Target, the mRNA interferase YafQ from Lactobacillales: MNKFVYKPAFERQFKKHYKTILKGGRYKKEDFEAVYYKLLRDEPLDPHYNDHALVNRKPERDLHIKPDWLLIYKYDGEFVRFIDTGSHSDLFN

Starting antibody Fv: VH: QITLKESGPTLVKPTQTLTLTCTVSGFSLTQYAVHWIRQPPGKALEWLGVIFRMDFKNYNAAFMSRLTITKDNSKNQVVLTMNNMDPVDTATYYCARTEPGEFYLDYWGQGTLVTVSS VL: DIQMTQSPSSLSASVGDRVTITCKASQDIDNSVAWYQQKPGKAPKLLIYDATTRATGVPDRFSGSGYGTDFTFTISSLQPEDIATYFCQQDDSLSLTFGQGTKLEIK

The predicted pose of the binder on its target:
């Protein structure tokens, strides 16, 4: 079912880093899009995504699209706000 | 064992604010959305609004100027506040839940009749 | 808002009869229809969702069909305990709307 609860909002830094990741050829857009639709539909995420709140950056959340491809996002009223994406090193160093 | 139960005043005077509490059991408000619906005597069901698990709210446009839905996940409570009550707001008020990813209402409370009169 | 037009408004039938109730949506909603039973003085109970899927514990005599704008709810063999008002509901959008109901009586 394609019933959306949320609208997407993309931060400028997310857009920049997402394009760079896809140009690298290592990762597929379909893997991001699977999570994107689940978030917008407010569907449960599989445990392997390791979705969790960021302790020092509330209300921001972290999930793993792949083991070293992270998504930083938050719930913002009617929006899911896509804040940043990258490796652990890119986002936390 | 999934239950929802509405509680609050049964008689409200015109212009007063109605506050109803939906107490839930057998499921978590961190995982399910809860709706408020009302039914005037002898009339059709009227959807009022919803609060989703992450606190996003959507209201029926006809009521949004005087309607607020809030919740406390730890108390298993969803609260409806409706300002400036009028005799036409006399109805049975229900809370009901929605499966994650769905919009149909699988469990309903028993309802509480609220009469608005002087 | 998506309007749901339900017919008939009331219906009288005998035990064992086949009963059919229809709903029309004001726009294409695919299969996004639920049907509810409401007995007098009680809350609605979900019978059918996704136009055709019976909710858990709902007897086989209750069924639904349709896609797009035209939906049908059927009781294959009416039982005495089926006295109720029946409502359709669209769930294609966040703003839910209900049909006005069909009051079913047994003669």
């Amino acid at each position: 079912m394609n019933k959306f609860v949320y609208k997407p909002a993309f931060e400028r830094q997310f857009k920049k880093h997402y394009k760079t990741i896809l140009k690298g050829g290592r990762y597929k857009k379909e893997d991001f899009e699977a999570v994107y639709y689940k978030l917008l539909r407010d569907e449960p995420l599989d445990p392997h995504y390791n979705d969790h709140a960021l302790v020092n950056r509330k209300p921001e959340r972290d999930l793993h699209i792949k083991p070293d491809w992270l998504l930083i996002y938050k719930y913002d009223g009617e929006f899911v706000r896509f804040i940043d994406t990258g490796s652990h090193s890119d986002l936390f160093n | 064992q999934i239950t929802l139960k509405e509680s609050g005043p049964t008689l409200v005077k015109p212009t007063q604010t109605l506050t109803l509490t939906c107490t839930v059991s057998g499921f978590s408000l961190t995982q399910y959305a809860v709706h408020w619906i009302r039914q005037p005597p002898g009339k059709a069901l009227e959807w009022l609004g919803v609060i989703f698990r992450m606190d996003f709210k959507n209201y029926n446009a006809a009521f949004m100027s005087r309607l607020t839905i809030t919740k406390d996940n730890s108390k298993n409570q969803v609260v409806l506040t409706m300002n400036n009550m009028d005799p036409v707001d006399t109805a049975t008020y229900y809370c009901a839940r929605t499966e994650p990813g769905e919009f149909y209402l699988d469990y309903w409370g028993q309802g509480t009749l609220v009469t608005v009169s002087s | 808002d998506i309007q749901m037009t339900q017919s008939p408004s009331s219906l009288s039938a005998s035990v064992g009869d086949r009963v059919t109730i229809t709903c029309k949506a004001s726009q294409d909603i695919d299969n996004s229809v639920a049907w509810y039973q409401q007995k007098p003085g009680k809350a609605p109970k979900l019978l059918i969702y996704d136009a055709t899927t019976r909710a858990t514990g709902v007897p086989d005599r209750f069924s639904g069909s349709g896609y797009g704008t035209d939906f049908t709810f059927t009781i294959s063999s009416l039982q005495p305990e089926d006295i109720a008002t029946y409502f359709c509901q669209q769930d294609d959008s966040l703003s839910l709307t209900f049909g006005q109901g069909t009051k079913l009586e047994i003669k």

Heavy- and light-chain residues carry the prefixes H: and L:, target residues carry none, and numbering is sequential along each chain. The site comprised the target's N-terminal segment (M1 to Y6), a helix end and the following loop (R41 to P44), the strand residues R61 and Y75, and the loop residues G77 and E78. All effects on binding described here, and the structures behind them, were computed rather than measured. Each step was built on and compared with the best design so far, called the reference.

Step 1 combined H:G101N+L:L94M. The CDR-H3 glycine had grazed R41 and D42, and the CDR-L3 leucine had rested on V5. Engineered into the reference, the pair left predicted binding about the same and was not retained. The asparagine reached E43, the methionine stayed on V5, and L:S32 gained a hydrogen bond to K3, so added contacts did not guarantee a benefit.

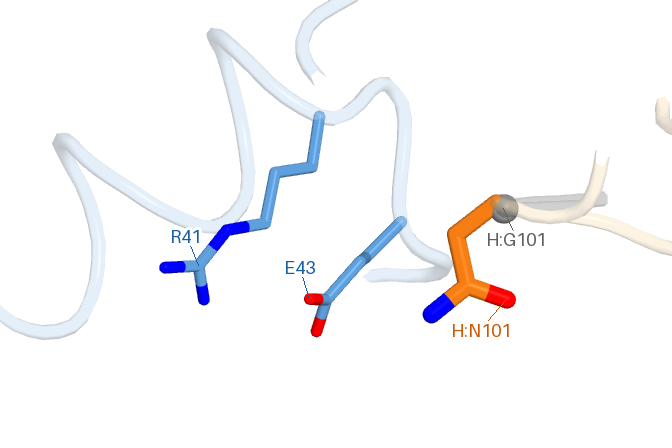
H:G101N beside R41 and E43, with the old side chain gray, the new one orange and target residues blue. Here and below, any dashes link polar atoms that lie close in one sampled model; the text counts only contacts that most of the models share.

Step 2, H:R53K+L:D91G, altered the salt-bridge partners of D42 and K3, in CDR-H2 and CDR-L3 respectively. Introducing these changes brought a steep decline in predicted binding. The variant could not be placed reliably on the target. Glycine cannot pair with K3, and lysine offers fewer hydrogen bonds than arginine, so either could have been responsible.

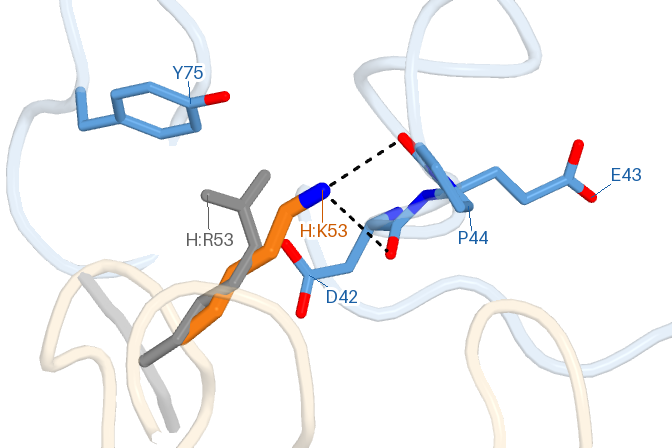
H:R53K with D42, E43, P44 and Y75.

Step 3 made H:R53Y+H:M54I, where the arginine had paired with D42 and the methionine had lain against Y75. Computed against the reference, the outcome was strongly negative for binding. No dependable complex emerged, possibly because D42 lost its counter-charge or the branched isoleucine fitted the loop poorly.

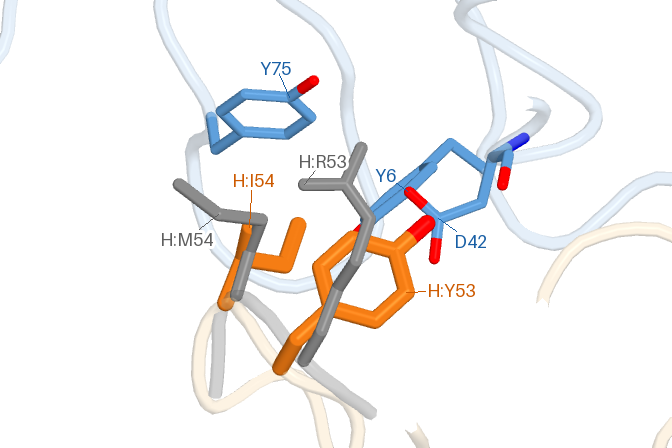
H:R53Y+H:M54I laid onto the earlier design's pose, with Y6, D42 and Y75.

Step 4 tested L:D30E+L:L94M. The CDR-L1 aspartate had made no lasting contact, while the leucine sat on V5. The model suggested enhanced recognition of the target, and the variant became the reference. L:E30 hydrogen-bonded to the M1 backbone, L:M94 only brushed F4 and V5, and H:G101 gained a main-chain hydrogen bond with D42. Since L:L94M had also featured in the neutral step 1, glutamate's longer reach was a plausible, though unisolated, cause.

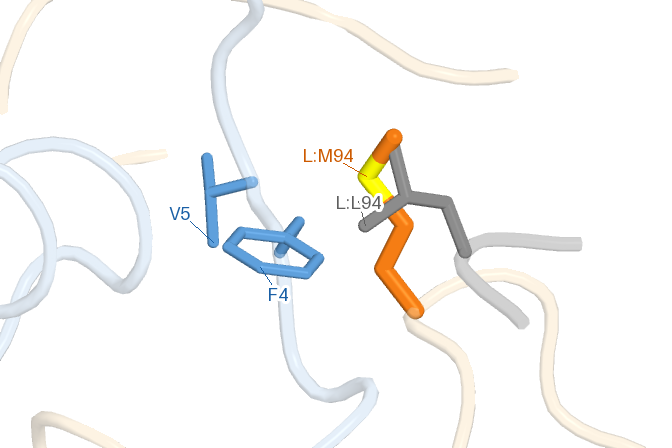
L:L94M with F4 and V5.

Step 5, H:F52L+H:P100S, replaced a CDR-H2 ring lying on V5 and a CDR-H3 proline lying on P44. Built into the reference, these changes greatly loosened modelled binding. The binder's position became uncertain, perhaps because both target residues lost nonpolar cover.

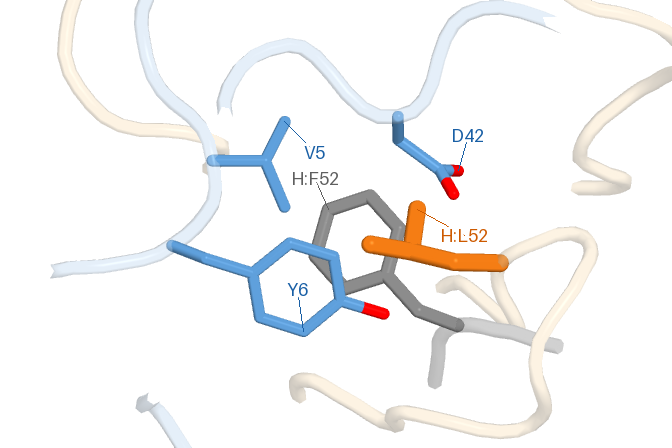
H:F52L with V5, Y6 and D42.

Step 6 joined H:M54I+H:G101R+L:D92H. The old residues had, respectively, contacted Y75, bonded to the D42 backbone and hydrogen-bonded to N2. Their replacement produced a large fall in expected binding. Without a trustworthy structure, the loss could not be traced to any one change.

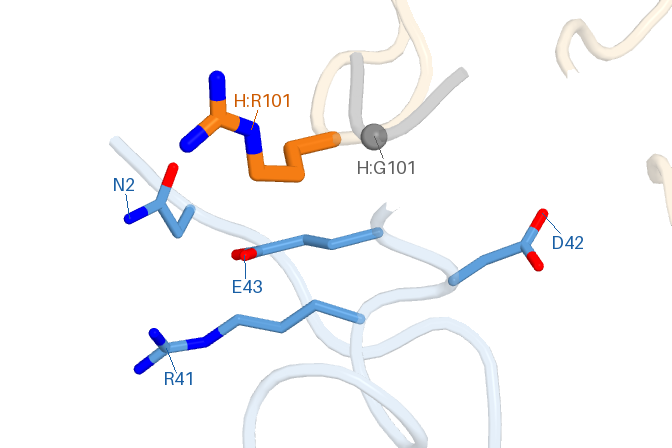
H:G101R with N2, R41, D42 and E43.

Step 7 applied H:F103R+L:D92Y+L:M94L. The CDR-H3 phenylalanine had covered K3 and V5, the aspartate had bonded to N2, and the methionine had skimmed F4 and V5. The computed outcome was positive for binding, and all three changes were carried forward. H:R103 lay along K3 and hydrogen-bonded to the F4 backbone, L:Y92 met M1, and the restored leucine settled on V5. H:Q31 also reached P44 and H:R53 bonded to the backbones of D42 and E43, although H:G101 lost its bond to D42. Arginine may have suited its position by combining a long aliphatic stem with a hydrogen-bonding tip.

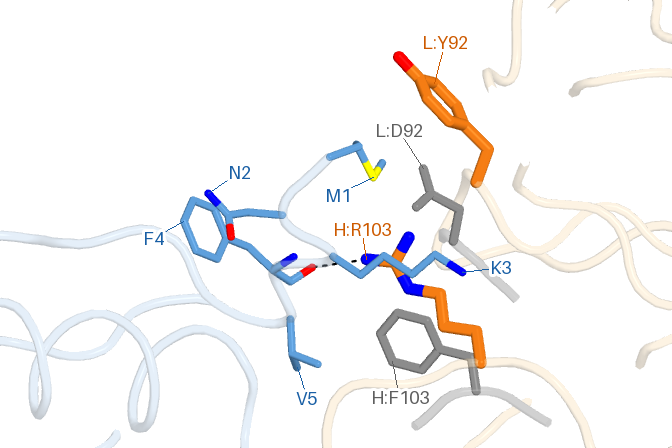
H:F103R+L:D92Y with target residues M1 to V5.

Step 8 examined H:F56W+H:P100N. The CDR-H2 phenylalanine had nestled among V5, Y6, G77 and E78, and the proline against E43 and P44. The model indicated that the pair hindered recognition. Tryptophan kept the same neighbours, whereas asparagine kept only P44. Extra bulk without new partners, or the lost E43 contact, may have contributed.

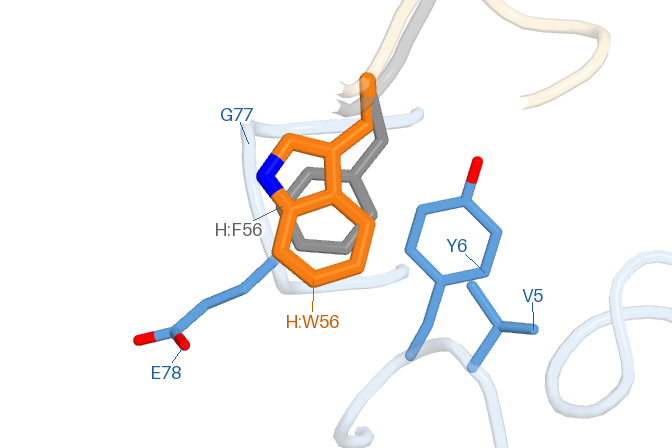
H:F56W with V5, Y6, G77 and E78.

Step 9, H:F52S+L:S32E, exchanged the ring on V5 and a CDR-L1 serine at the fringe of K3. Placed in the reference, the changes sharply weakened predicted binding, and no credible binding mode was found. As in step 5, removing the aromatic cover from V5 was a possible cause.

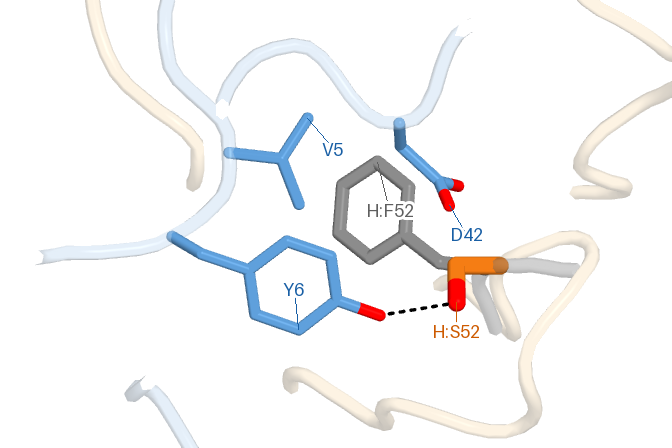
H:F52S with V5, Y6 and D42.

Step 10 made H:Q31V+H:R103M. The CDR-H1 glutamine had touched P44, and the arginine had engaged K3 and the F4 backbone. Introducing the pair gave a decline in computed binding. Valine made no stable contact, methionine retained only K3, and both the H:R53 bonds to the D42 and E43 backbones and the L:Y92 contact with M1 disappeared. Methionine's inability to donate a side-chain hydrogen bond probably played a part.

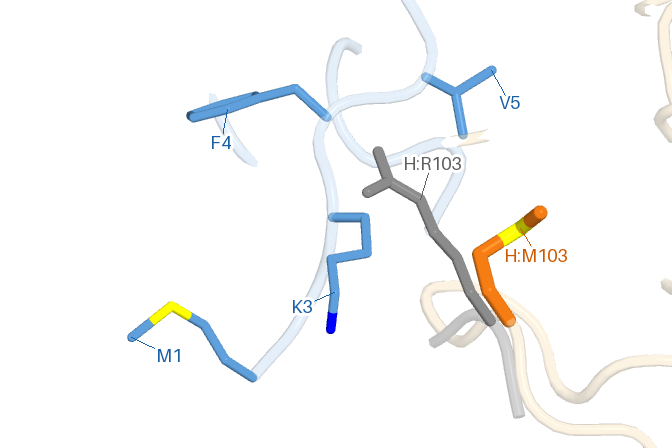
H:R103M with M1, K3, F4 and V5.

Step 11 tested H:F52W+H:P100K, at the ring on V5 and the proline against E43 and P44. Relative to the reference, the computed result was favorable for binding, and this variant took its place. H:W52 spanned V5 and D42, while H:K100 kept P44. The broader indole plausibly helped by linking two parts of the site, although the lysine's share was not separated.

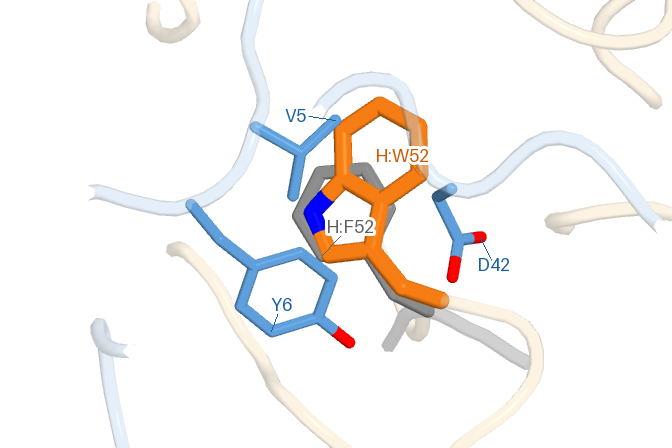
H:F52W with V5, Y6 and D42.

Step 12 combined H:F56R+H:G101H. The phenylalanine had contacted V5, Y6, G77 and E78, and the glycine backbone by then bonded to R41. According to the model, recognition was severely impaired. The binder shifted, with H:R56 bonding to Y75 but lying near the like-charged R61, and H:H101 meeting N2, K3 and R41. H:M54 gained contact with D42, but the H:R53 salt bridge to it was lost. Repulsion and added bulk may together have displaced the interface.

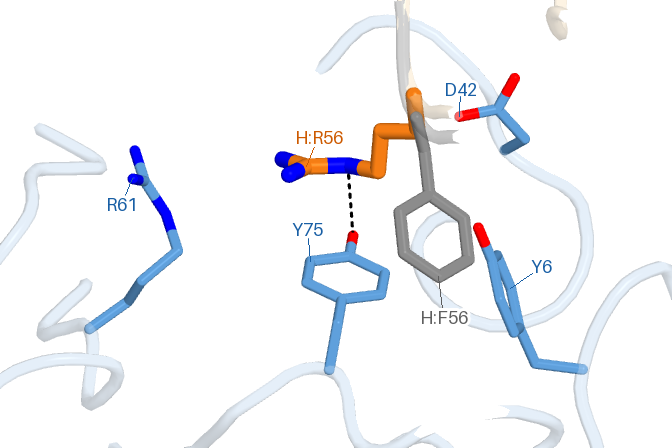
H:F56R with Y6, D42, R61 and Y75, the old binder laid onto the new pose.

Step 13, H:F56L+H:G101D+L:D91S, varied the same two heavy-chain positions and an aspartate paired with K3. Engineered into the reference, the set loosened predicted binding considerably. Leucine no longer reached G77, H:D101 sat close to the acidic E43, and K3 lost its salt bridges to both L:D91 and L:D50. Poorer charge matching was the likely explanation.

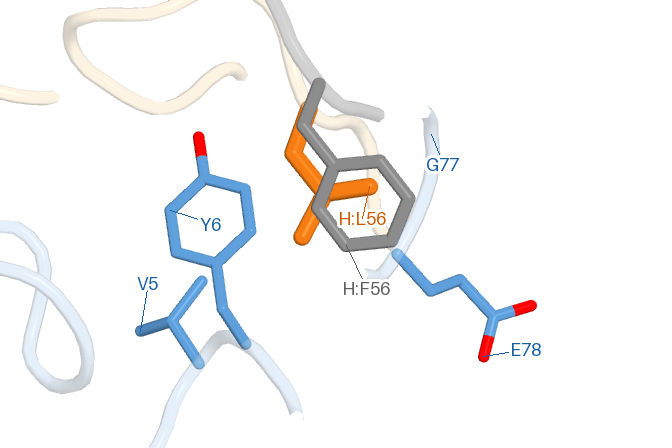
H:F56L with V5, Y6, G77 and E78.

Step 14 applied H:E102R+H:R103L. The glutamate had formed a salt bridge with R41, and the arginine had held K3 and the F4 backbone. What followed was a large drop in expected binding. H:R102 lay against M1 instead, leucine kept only K3, and the light chain lost its K3 salt bridges and its V5 contact. Reversing the charge opposite R41 may have disturbed the neighbouring loops.

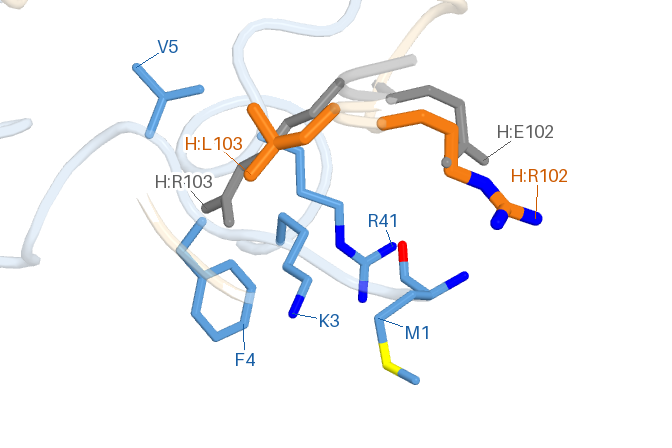
H:E102R+H:R103L with M1, K3, F4, V5 and R41.

Step 15 joined H:A33K+L:E30K+L:S32T, at residues then making only glancing contact with D42, M1 and K3, respectively. The computed effect on binding was strongly negative. No reliable arrangement was obtained, and such light prior contacts did not explain the loss.

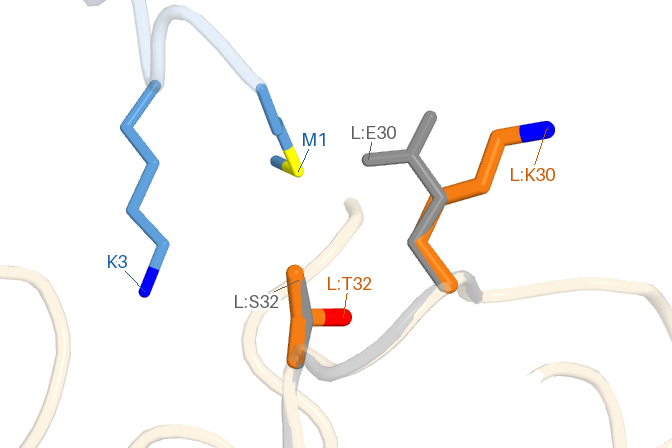
L:E30K+L:S32T laid onto the earlier design's pose, with M1 and K3.

Step 16, H:R103G+L:Y92D, replaced the arginine on K3 and F4 and a tyrosine that now only skirted M1. The model suggested much poorer recognition. Both new residues merely brushed K3, and the loss of the arginine's packing and hydrogen bond probably contributed.

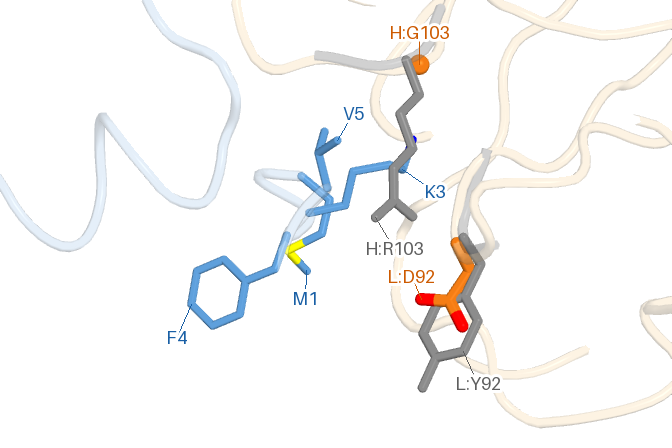
H:R103G+L:Y92D with M1, K3, F4 and V5.

Step 17 made H:R53K+H:G101Q. The arginine had paired with D42, bonded to the D42 and E43 backbones and leaned on P44, while the glycine had bonded to R41. Built into the reference, the pair greatly weakened modelled binding and left the complex poorly defined. Together with step 2, this hinted that charge alone could not replace the guanidinium group, although lysine was never tested singly.

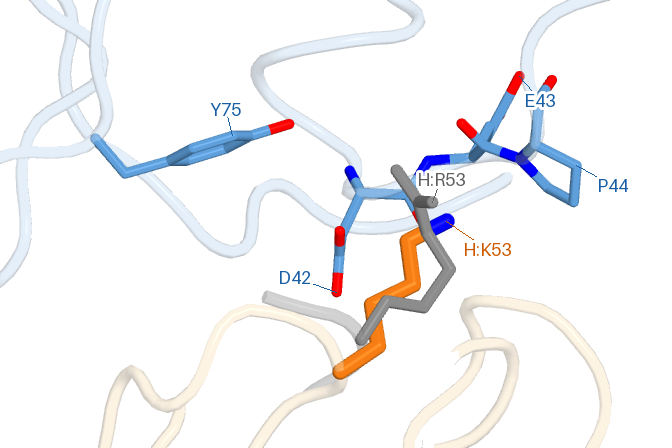
H:R53K with D42, E43, P44 and Y75.

Step 18 examined H:W52F+H:E102R+H:R103F. The old residues had engaged V5 and D42, R41, and K3 and F4, respectively. Introducing the set caused a steep decline in predicted binding. Both phenylalanines resumed their starting contacts and H:R102 bonded to the M1 backbone. K3 gained hydrogen bonds from H:G101 and L:S32 but lost its salt bridges. That loss echoed step 14, pointing tentatively to the shared H:E102R.

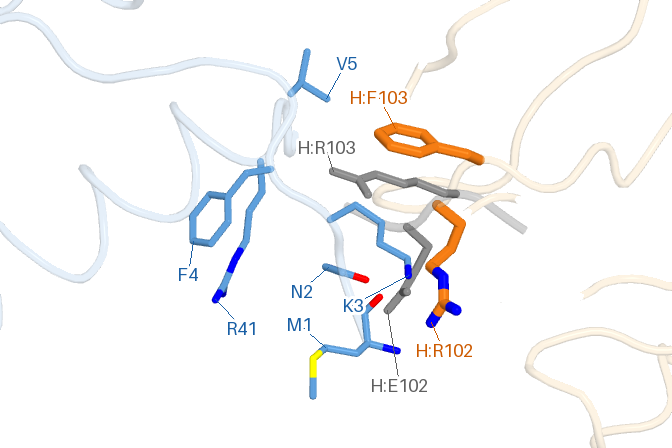
H:E102R+H:R103F with M1 to V5 and R41.

The best design was that of step 11, with far better predicted binding than the start and a confidently modelled interface. It carried H:F52W+H:P100K+H:F103R+L:D30E+L:D92Y.

Final sequence: VH: QITLKESGPTLVKPTQTLTLTCTVSGFSLTQYAVHWIRQPPGKALEWLGVIWRMDFKNYNAAFMSRLTITKDNSKNQVVLTMNNMDPVDTATYYCARTEKGERYLDYWGQGTLVTVSS VL: DIQMTQSPSSLSASVGDRVTITCKASQDIENSVAWYQQKPGKAPKLLIYDATTRATGVPDRFSGSGYGTDFTFTISSLQPEDIATYFCQQDYSLSLTFGQGTKLEIK

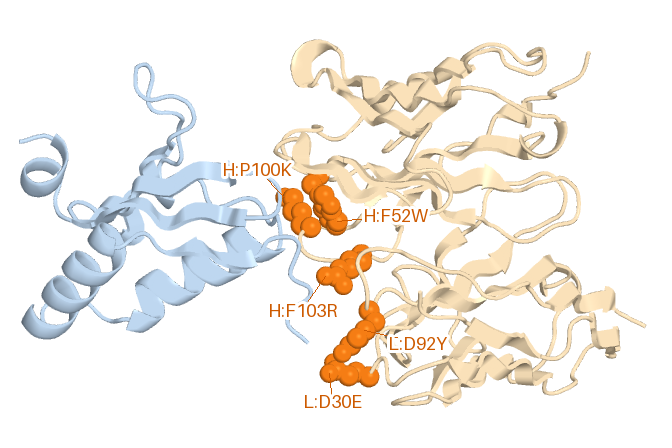
The final complex, with the target pale blue, the binder pale orange and side chains that differ from the start as orange spheres.

Because changes always came in groups, the preferences of individual positions remained inferences. The predictions favored matched charges across the site: arginine at H:53 for D42 and the adjacent backbone, glutamate at H:102 for R41, and aspartates at L:50 and L:91 for K3. They favored nonpolar cover around V5, from tryptophan at H:52, phenylalanine at H:56 and leucine at L:94, with methionine at H:54 against R61 and Y75. Arginine at H:103 suited K3 and the F4 backbone, glutamine at H:31 and lysine at H:100 covered P44, and no variant lacking glycine at H:101 improved on its reference. They disfavored smaller, non-aromatic residues at H:52 and H:56, replacement of the arginine at H:53 or H:103, removal of the charge at L:91, and like charges facing R41, E43 or R61.